# Fitting a nanobody to a winged helix protein

The site on this target, a winged helix DNA-binding domain-containing protein from Euryarchaeota, poses a mixed chemical problem. Its helices carry glutamates, its strands carry lysines and arginine, and both expose hydrophobic side chains. A binder must cover those greasy patches while accommodating charges of either sign.

Target sequence: MELDKLVHQPTRLQIFTHLYANGETTFSALASALDLTEGNLASHIERMEDADCVTVEKTFVDRKPRTTYELTDRGEALFESHIESLESLIDQIDSDDGSA

Starting nanobody: QVQLQESGGGLVQPGGSLRLSCAASGFTFDDYDMSWVRQAPGEGREWVSYILSHSGKTYYADSVKGRFTIARDNVKNTLYLLMDSLKSDDTAVYYCARIPIYGPDVDGPSELIVWGQGTQVTVSS

Modelled complex:
Amino acid sequence: MELDKLVHQPTRLQIFTHLYANGETTFSALASALDLTEGNLASHIERMEDADCVTVEKTFVDRKPRTTYELTDRGEALFESHIESLESLIDQIDSDDGSA
Amino acid sequence: QVQLQESGGGLVQPGGSLRLSCAASGFTFDDYDMSWVRQAPGEGREWVSYILSHSGKTYYADSVKGRFTIARDNVKNTLYLLMDSLKSDDTAVYYCARIPIYGPDVDGPSELIVWGQGTQVTVSS
């Protein structure tokens, strides 16, 4: 099975999916949307950033710096490739059942 | 083992200057953003200044812009805040903060941010 281990991890798959579907998202919004602890989210983002799959942007407005995340081109490509692999796996199962 | 120790606070006259220092240990200093945050008596914490780990780019709250300068010394693992033209409104405990690049927002308390113990700055007027 050729599933990308960075993308296939259950929490990271949800992070990839959210960023792919919604674009740039704040730390707070992402943690809330996925019901993640701060430590869990930060750890997964770090792994994604180390692999050049997410960019981290700091926005500084009066008293309130915010951190936002967005998939890189590489991150989008890895996610899309992963989805294609899952689709192929699903097609194999459906083909085995439906080709009778 | 991660430690931040602020120093350099004290009593100063309005219009005076101070230099705050924050000695860091127990982590790779260059890998983190650093920030100064202050808390006046009976008030919440107020972000003062921020310096990015990667670019070294600096940012300031409007209330201190033009008067305060944040700097970092990656050889000595020390963060600085140079404060000029001090006003009574600047009276507060000043905290050094280590900020992970990957989060969190500085909206409220976070277990991911490491704080020092603070150093008191008092501008008498």

None of these binders has been made or assayed; all structures and outcomes are computed. Numbering is sequential along each chain, not by an antibody scheme.

The starting nanobody is our first lead. Its CDR3 reaches across helices and strands, while its CDR1, CDR2 and framework meet the region around target Lys58 and Phe60. Each mutant is built from the current lead and compared with it. Residues belong to the binder unless marked as the target's.

## 1. H54G and L112M

If H54G and L112M are introduced, the predicted verdict for binding is no change. Position 54 in CDR2 makes no lasting contact in either form. In CDR3, Leu112 rests against target Glu38 and Gly39, and the similarly hydrophobic methionine against target Glu38 and Ala42, apparently an even exchange. Neither edit is kept.

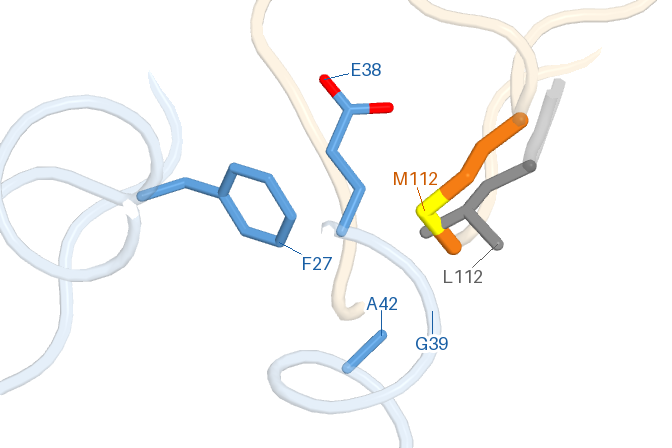
L112M near target Phe27, Glu38, Gly39 and Ala42, with the old side chain gray, the new one orange and target residues blue. Here and below, any dashes link polar atoms that lie close in one sampled model; only those that persist from model to model count as bonds in the text.

## 2. D33L and Y59V

For D33L with Y59V, the predicted call is reduced binding. Asp33 in CDR1 forms a salt bridge with target Lys58, and Tyr59 in CDR2 lies against target Phe60. The mutant cannot be placed reliably, perhaps because it lacks that charge, that ring or both. The current lead stays.

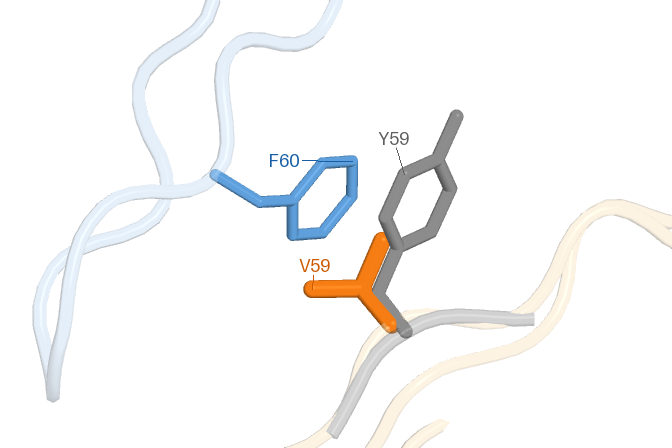
Y59V by target Phe60, overlaid on the lead's pose.

## 3. I101F and L112V

With I101F and L112V in place, modelled binding is weaker than for the current lead. Ile101 in CDR3 hydrogen-bonds to target Lys58 through its backbone, which a bulkier ring might shift. Valine may fall short of target Glu38 and Gly39. No dependable structure emerges to check either idea, and both edits are dropped.

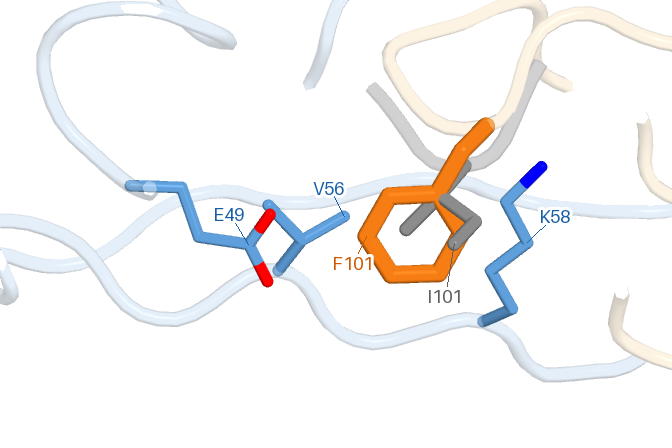
I101F near target Glu49, Val56 and Lys58.

## 4. Y50V and P104N

Y50V with P104N appears to impair binding in the prediction. Tyr50 in CDR2 hydrogen-bonds to target Lys58 and touches target Phe60, while Pro104 in CDR3 meets target Phe27. Valine has no hydroxyl, and asparagine gives up proline's rigid, nonpolar ring. The new contacts are uncertain, and the lead stands.

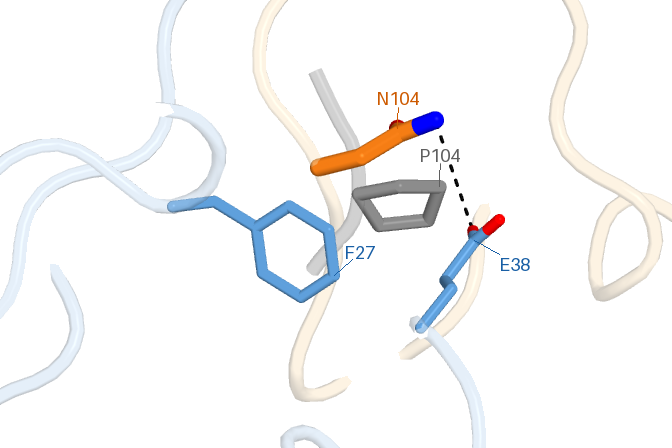
P104N beside target Phe27 and Glu38.

## 5. G108E and L112M

If G108E and L112M are introduced, the predicted verdict is a large improvement. Gly108 in CDR3 has no stable partner, whereas Glu108 hydrogen-bonds to target Ser28. Met112 stays against target Glu38 and trades target Gly39 for Phe27, an aromatic ring that suits its flexible, sulfur-containing chain.

The surrounding loop adjusts. Pro104 gains contact with target Glu38, and Asp105 adds a hydrogen bond to target Thr67 but loses its salt bridge to target Arg66. Backbone bonds from Ile101 to target Lys58 and Tyr102 to target Tyr69 also go.

The neutral result of mutant 1 suggests that Glu108 matters, alone or together with Met112. Both edits are carried forward as the current lead.

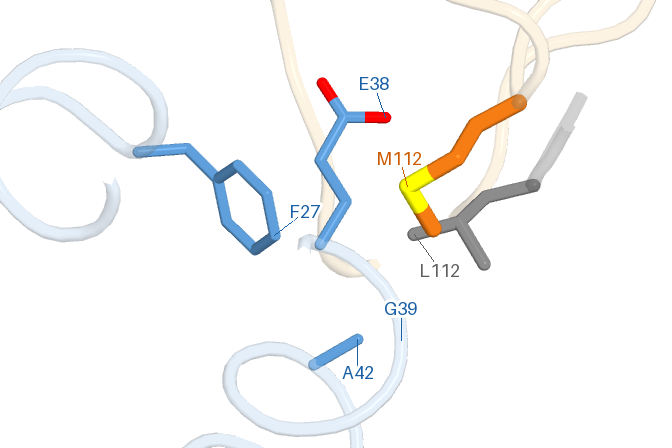
L112M with target Phe27, Glu38, Gly39 and Ala42.

## 6. G103A and V106I

For G103A with V106I, the predicted call is sharply reduced binding. In CDR3, the Gly103 backbone hydrogen-bonds to target Tyr69, and Val106 touches target Pro65. Each edit adds only a carbon, yet the mutant finds no convincing fit, suggesting little spare room or a need for glycine's flexibility. Neither is kept.

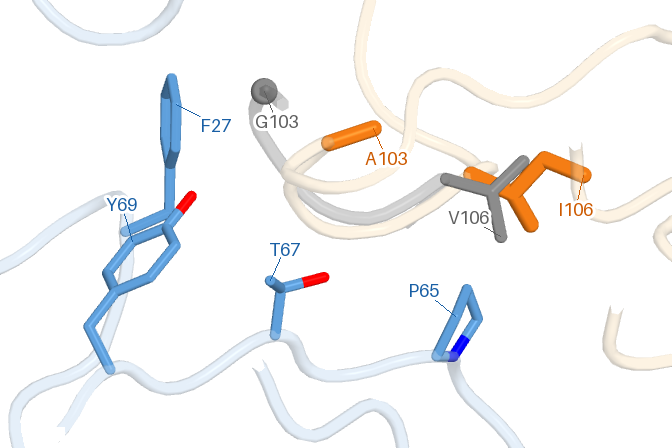
G103A and V106I near target Pro65, Thr67 and Tyr69.

## 7. I101F and Y102R

With I101F and Y102R in place, binding is expected to be much weaker. Tyr102 in CDR3 covers target Ala42, Ile45, Glu46, Glu49 and Val56, hydrogen-bonding to that Glu49. Arginine makes a salt bridge there but leaves target Ala42 and Val56. Phe101 reaches target Glu49 and Val56, whereas isoleucine only grazes target Lys58 and Tyr69. Elsewhere, Met112 loses target Phe27.

Charge pairing may be a poor substitute for an aromatic surface, though I101F also features in mutant 3. The lead is unchanged.

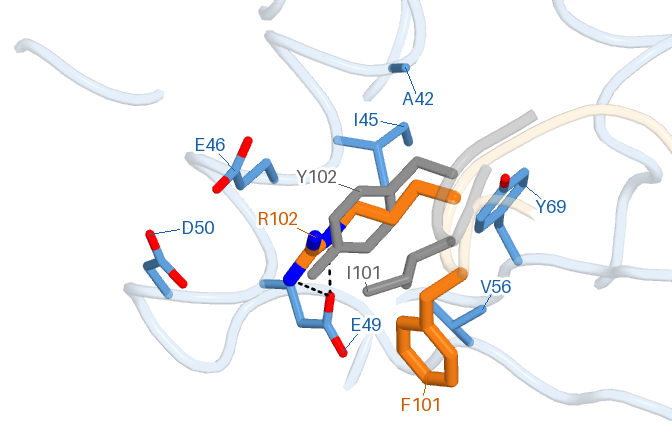
Y102R and I101F near target Ile45, Glu46, Glu49 and Val56.

## 8. S110N and M112L

S110N with M112L appears to impair predicted binding severely. Ser110 in CDR3 hydrogen-bonds to target Glu38, and the longer asparagine may misalign that bond. Restoring Leu112 could also forfeit methionine's contact with target Phe27. The mutant's placement is unresolved, and it is set aside.

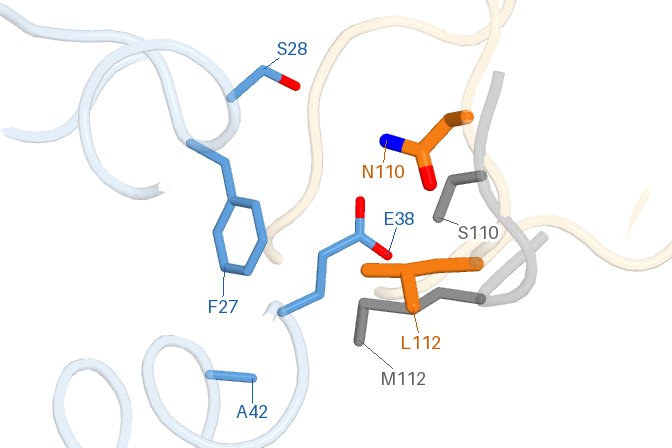
M112L and S110N by target Phe27 and Glu38, overlaid on the lead's pose.

## 9. Y102I and S110N

If Y102I and S110N are introduced, the computed verdict is a large impairment. Isoleucine lacks both tyrosine's flat ring and its hydroxyl for target Glu49, while Asn110 again alters a partner of target Glu38. With no trustworthy complex to inspect, either could be responsible. We keep the lead.

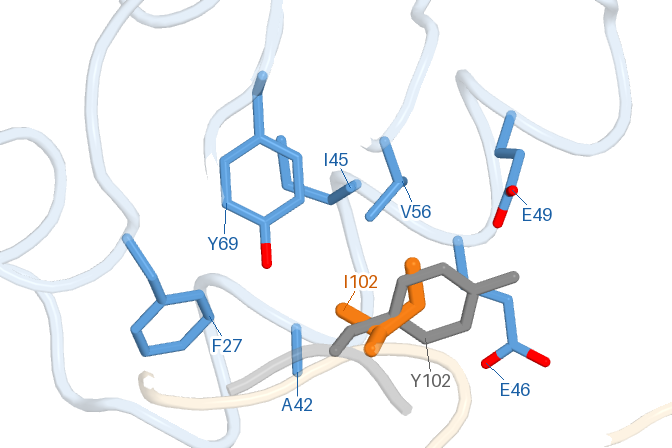
Y102I near target Ile45, Glu46 and Glu49.

## 10. Y50K and I101E

For Y50K with I101E, the predicted call is greatly reduced binding. Lysine replaces a ring lying on target Phe60 and may be repelled by target Lys58. Glu101 puts a charge where isoleucine only brushes the target, possibly at a cost in lost hydration. No clear binding arrangement results, and both are discarded.

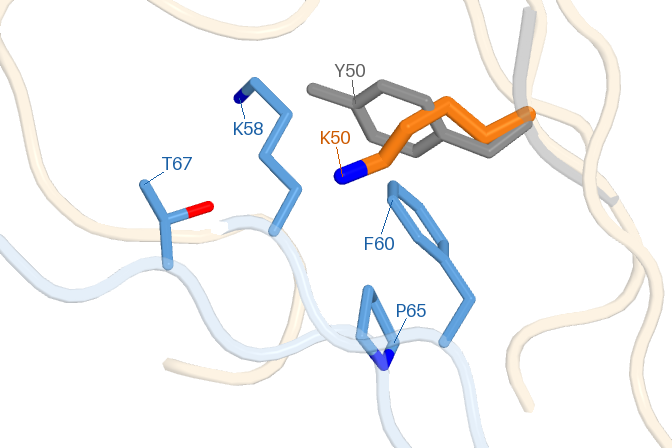
Y50K by target Lys58 and Phe60, overlaid on the lead's pose.

## 11. S110N and M112Q

With S110N and M112Q in place, modelled binding is far weaker, so the lead stays. Glutamine is about as long as methionine but offers target Phe27 a polar tip, and serine's bond to target Glu38 is again at risk. The new contacts cannot be assigned. S110N recurs in large losses, though never alone.

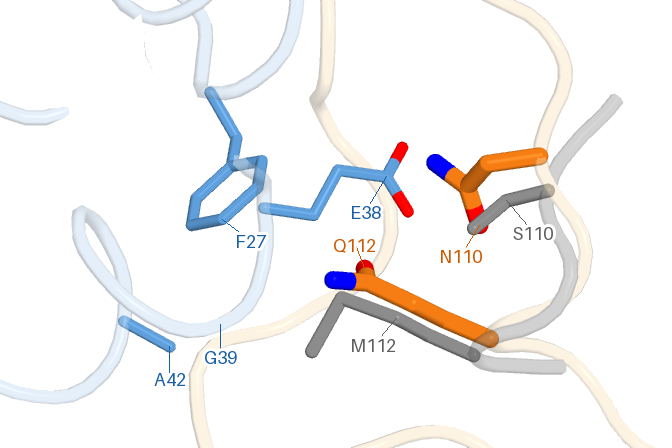
M112Q and S110N by target Phe27 and Glu38, overlaid on the lead's pose.

## 12. G103S and D105G

G103S with D105G appears to damage computed binding badly. Asp105 lies along target Arg66 and Thr67, hydrogen-bonding to that threonine's side chain and backbone. Glycine removes this anchor, while Ser103 may strain the backbone that bonds to target Tyr69. The mutant has no well-defined orientation and is dropped.

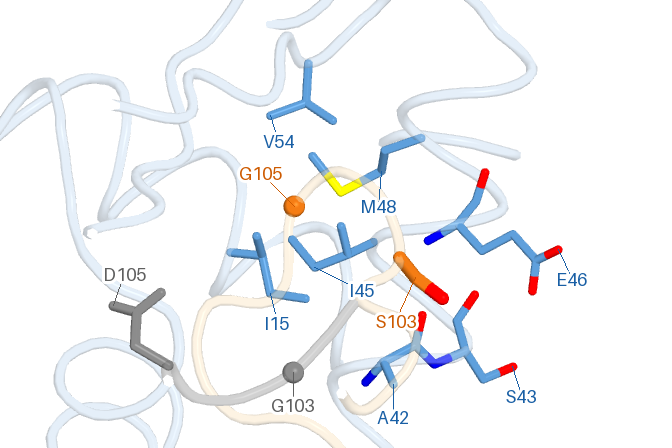
D105G and G103S overlaid on the lead's pose, with target Ala42, Ile45 and Glu46.

## 13. Y59W and D105Y

If Y59W and D105Y are introduced, the predicted verdict is severe impairment. Trp59 preserves the contact with target Phe60. Tyr105 rests on target Pro65 and Arg66 but makes no hydrogen bonds to target Thr67, a plausible cause of the loss. Framework Trp47 also leaves target Lys64, and Met112 leaves target Phe27. Neither edit is kept.

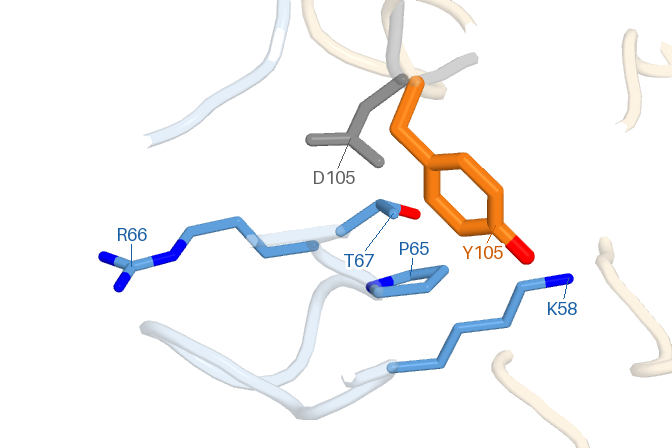
D105Y near target Pro65, Arg66 and Thr67.

## 14. Y59W and Y102H

For Y59W with Y102H, the predicted call is reduced binding. His102 keeps the hydrogen bond to target Glu49 and adds one to target Tyr69. Trp59 now spreads from target Phe60 across Arg63, Lys64 and Pro65, while Trp47 loses target Phe60, Lys64 and Pro65. The tryptophans may compete for one surface, so new contacts need not be net gains. The lead remains.

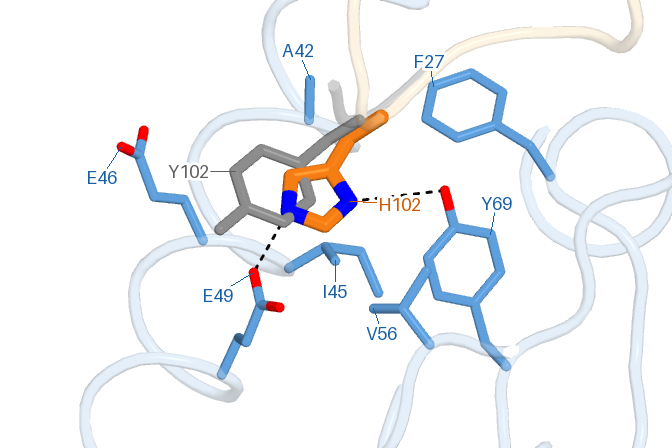
Y102H near target Ile45, Glu49 and Tyr69.

## 15. Y59V and P104L

With Y59V and P104L in place, expected binding is much weaker. Valine offers target Phe60 less surface than tyrosine. Leucine is hydrophobic but lacks the backbone constraint that may hold Pro104 against target Phe27 and Glu38. The complex is too uncertain to confirm this, and we retain the lead.

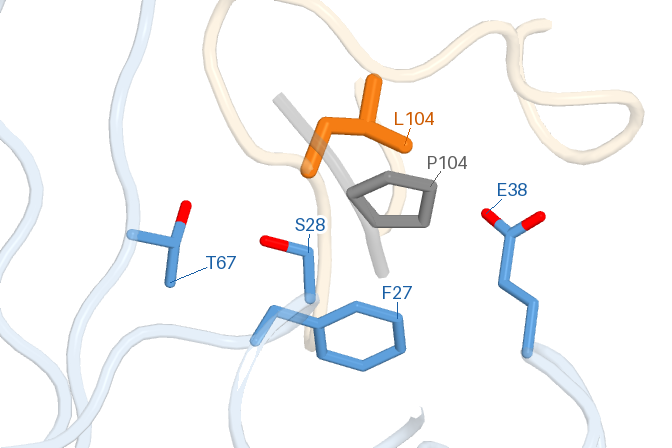
P104L near target Phe27, Ser28 and Glu38.

## 16. E108N and M112P

E108N with M112P appears to impair predicted binding heavily. The shorter Asn108 may not reach target Ser28. Proline restricts the backbone and lacks methionine's reach toward target Phe27 and Glu38. No credible bound structure is found, and neither edit is carried forward.

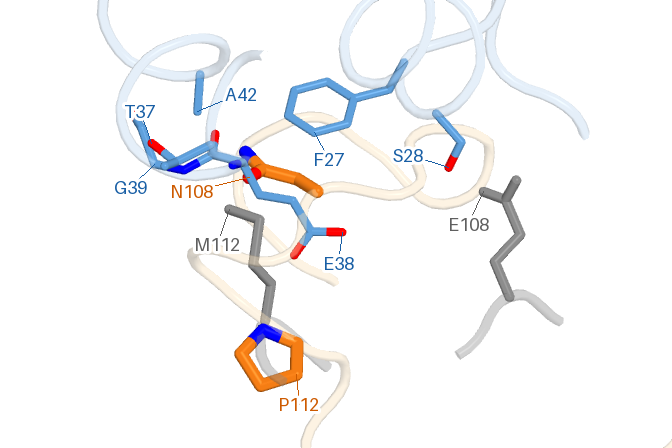
M112P and E108N by target Phe27, Ser28 and Glu38, overlaid on the lead's pose.

## 17. H54G and I99V

If H54G and I99V are introduced, the predicted verdict is improvement. Neither position 54 in CDR2 nor 99 in CDR3 holds onto the target, before or after. Elsewhere, framework Asp62 gains a salt bridge with target Arg63, and Asp105 meets target Pro65. Smaller side chains might let the loops settle differently, but the contacts do not show how, or which edit matters. This mutant becomes the current lead.

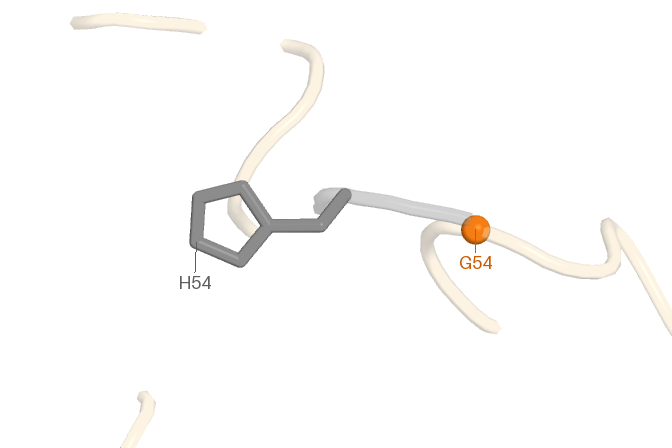
H54G, with no target residue close enough to draw.

## 18. D33E and Y102F

For D33E with Y102F, the predicted call is greatly reduced binding. Glu33 retains the salt bridge to target Lys58. Phe102 covers the same helix and adds target Val56, but cannot hydrogen-bond to target Glu49. Asp105 also loses target Arg66. The missing hydroxyl is a likely cause, although the longer Glu33 may contribute. Both are rejected.

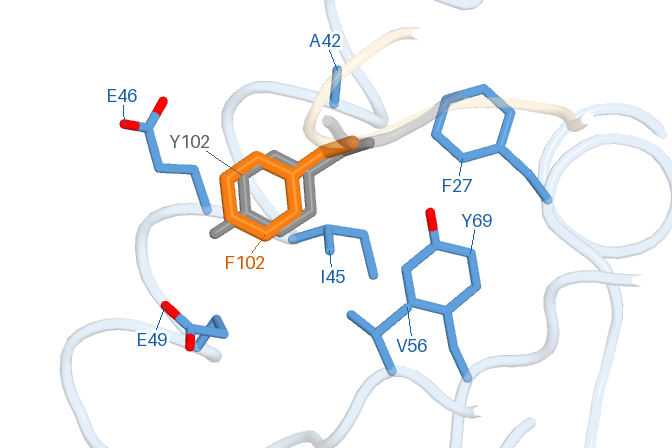
Y102F near target Ile45, Glu49 and Val56.

## 19. E111V and M112Q

With E111V and M112Q in place, modelled binding is weaker than for the current lead. Position 111 in CDR3 only skims target Glu38 either way. Gln112 keeps target Glu38 but loses Phe27, as might be expected of a polar amide, and the salt bridge from Asp62 to target Arg63 disappears. The lead stands.

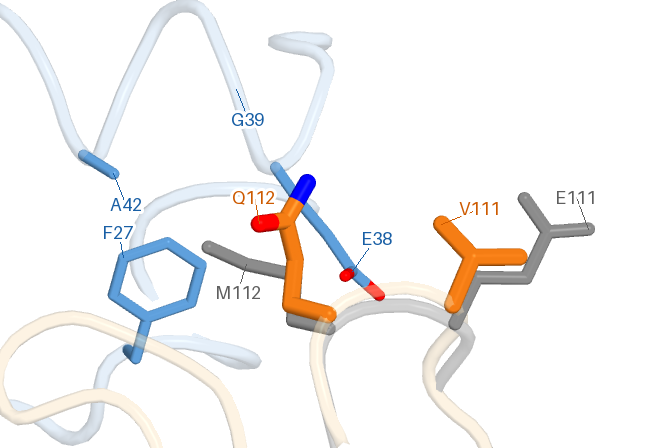
M112Q and E111V near target Phe27 and Glu38.

## What this target wants from a binder

The best design carries H54G, I99V, G108E and L112M. It is predicted to bind far better than the start, with moderate confidence in the modelled interface.

Final sequence: QVQLQESGGGLVQPGGSLRLSCAASGFTFDDYDMSWVRQAPGEGREWVSYILSGSGKTYYADSVKGRFTIARDNVKNTLYLLMDSLKSDDTAVYYCARVPIYGPDVDEPSEMIVWGQGTQVTVSS

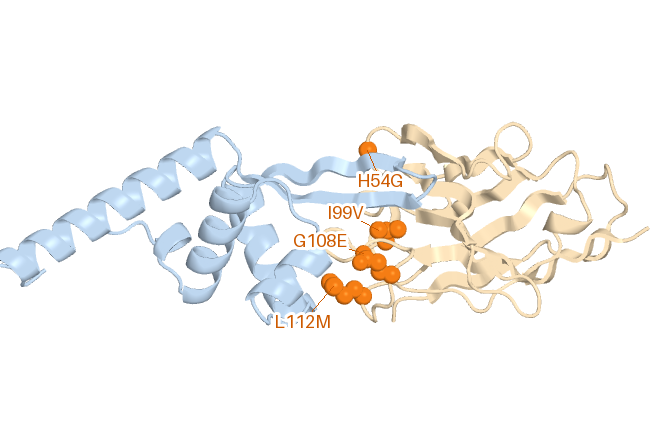
The final complex, with the target pale blue, the binder pale orange and side chains that differ from the start as orange spheres.

Because the edits come in pairs, preferences at single positions are inferences. Along the target's helices, the predictions favor Tyr102, combining a broad ring with a hydroxyl for target Glu49. They also favor rigid Pro104 and flexible, nonpolar Met112 against target Phe27, a long acceptor in Glu108 for target Ser28, and a small donor in Ser110 for target Glu38.

Along the strands and their loop, they favor Gly103 by target Tyr69 and short acids: Asp33 for target Lys58, Asp62 for target Arg63 and Asp105 for target Thr67. Aromatic Trp47, Tyr50 and Tyr59 surround target Phe60.

The predictions argue against replacing those rings with small or charged groups, adding bulk within residues 103 to 106, making position 112 polar, or trading hydrogen bonds for extra surface contact.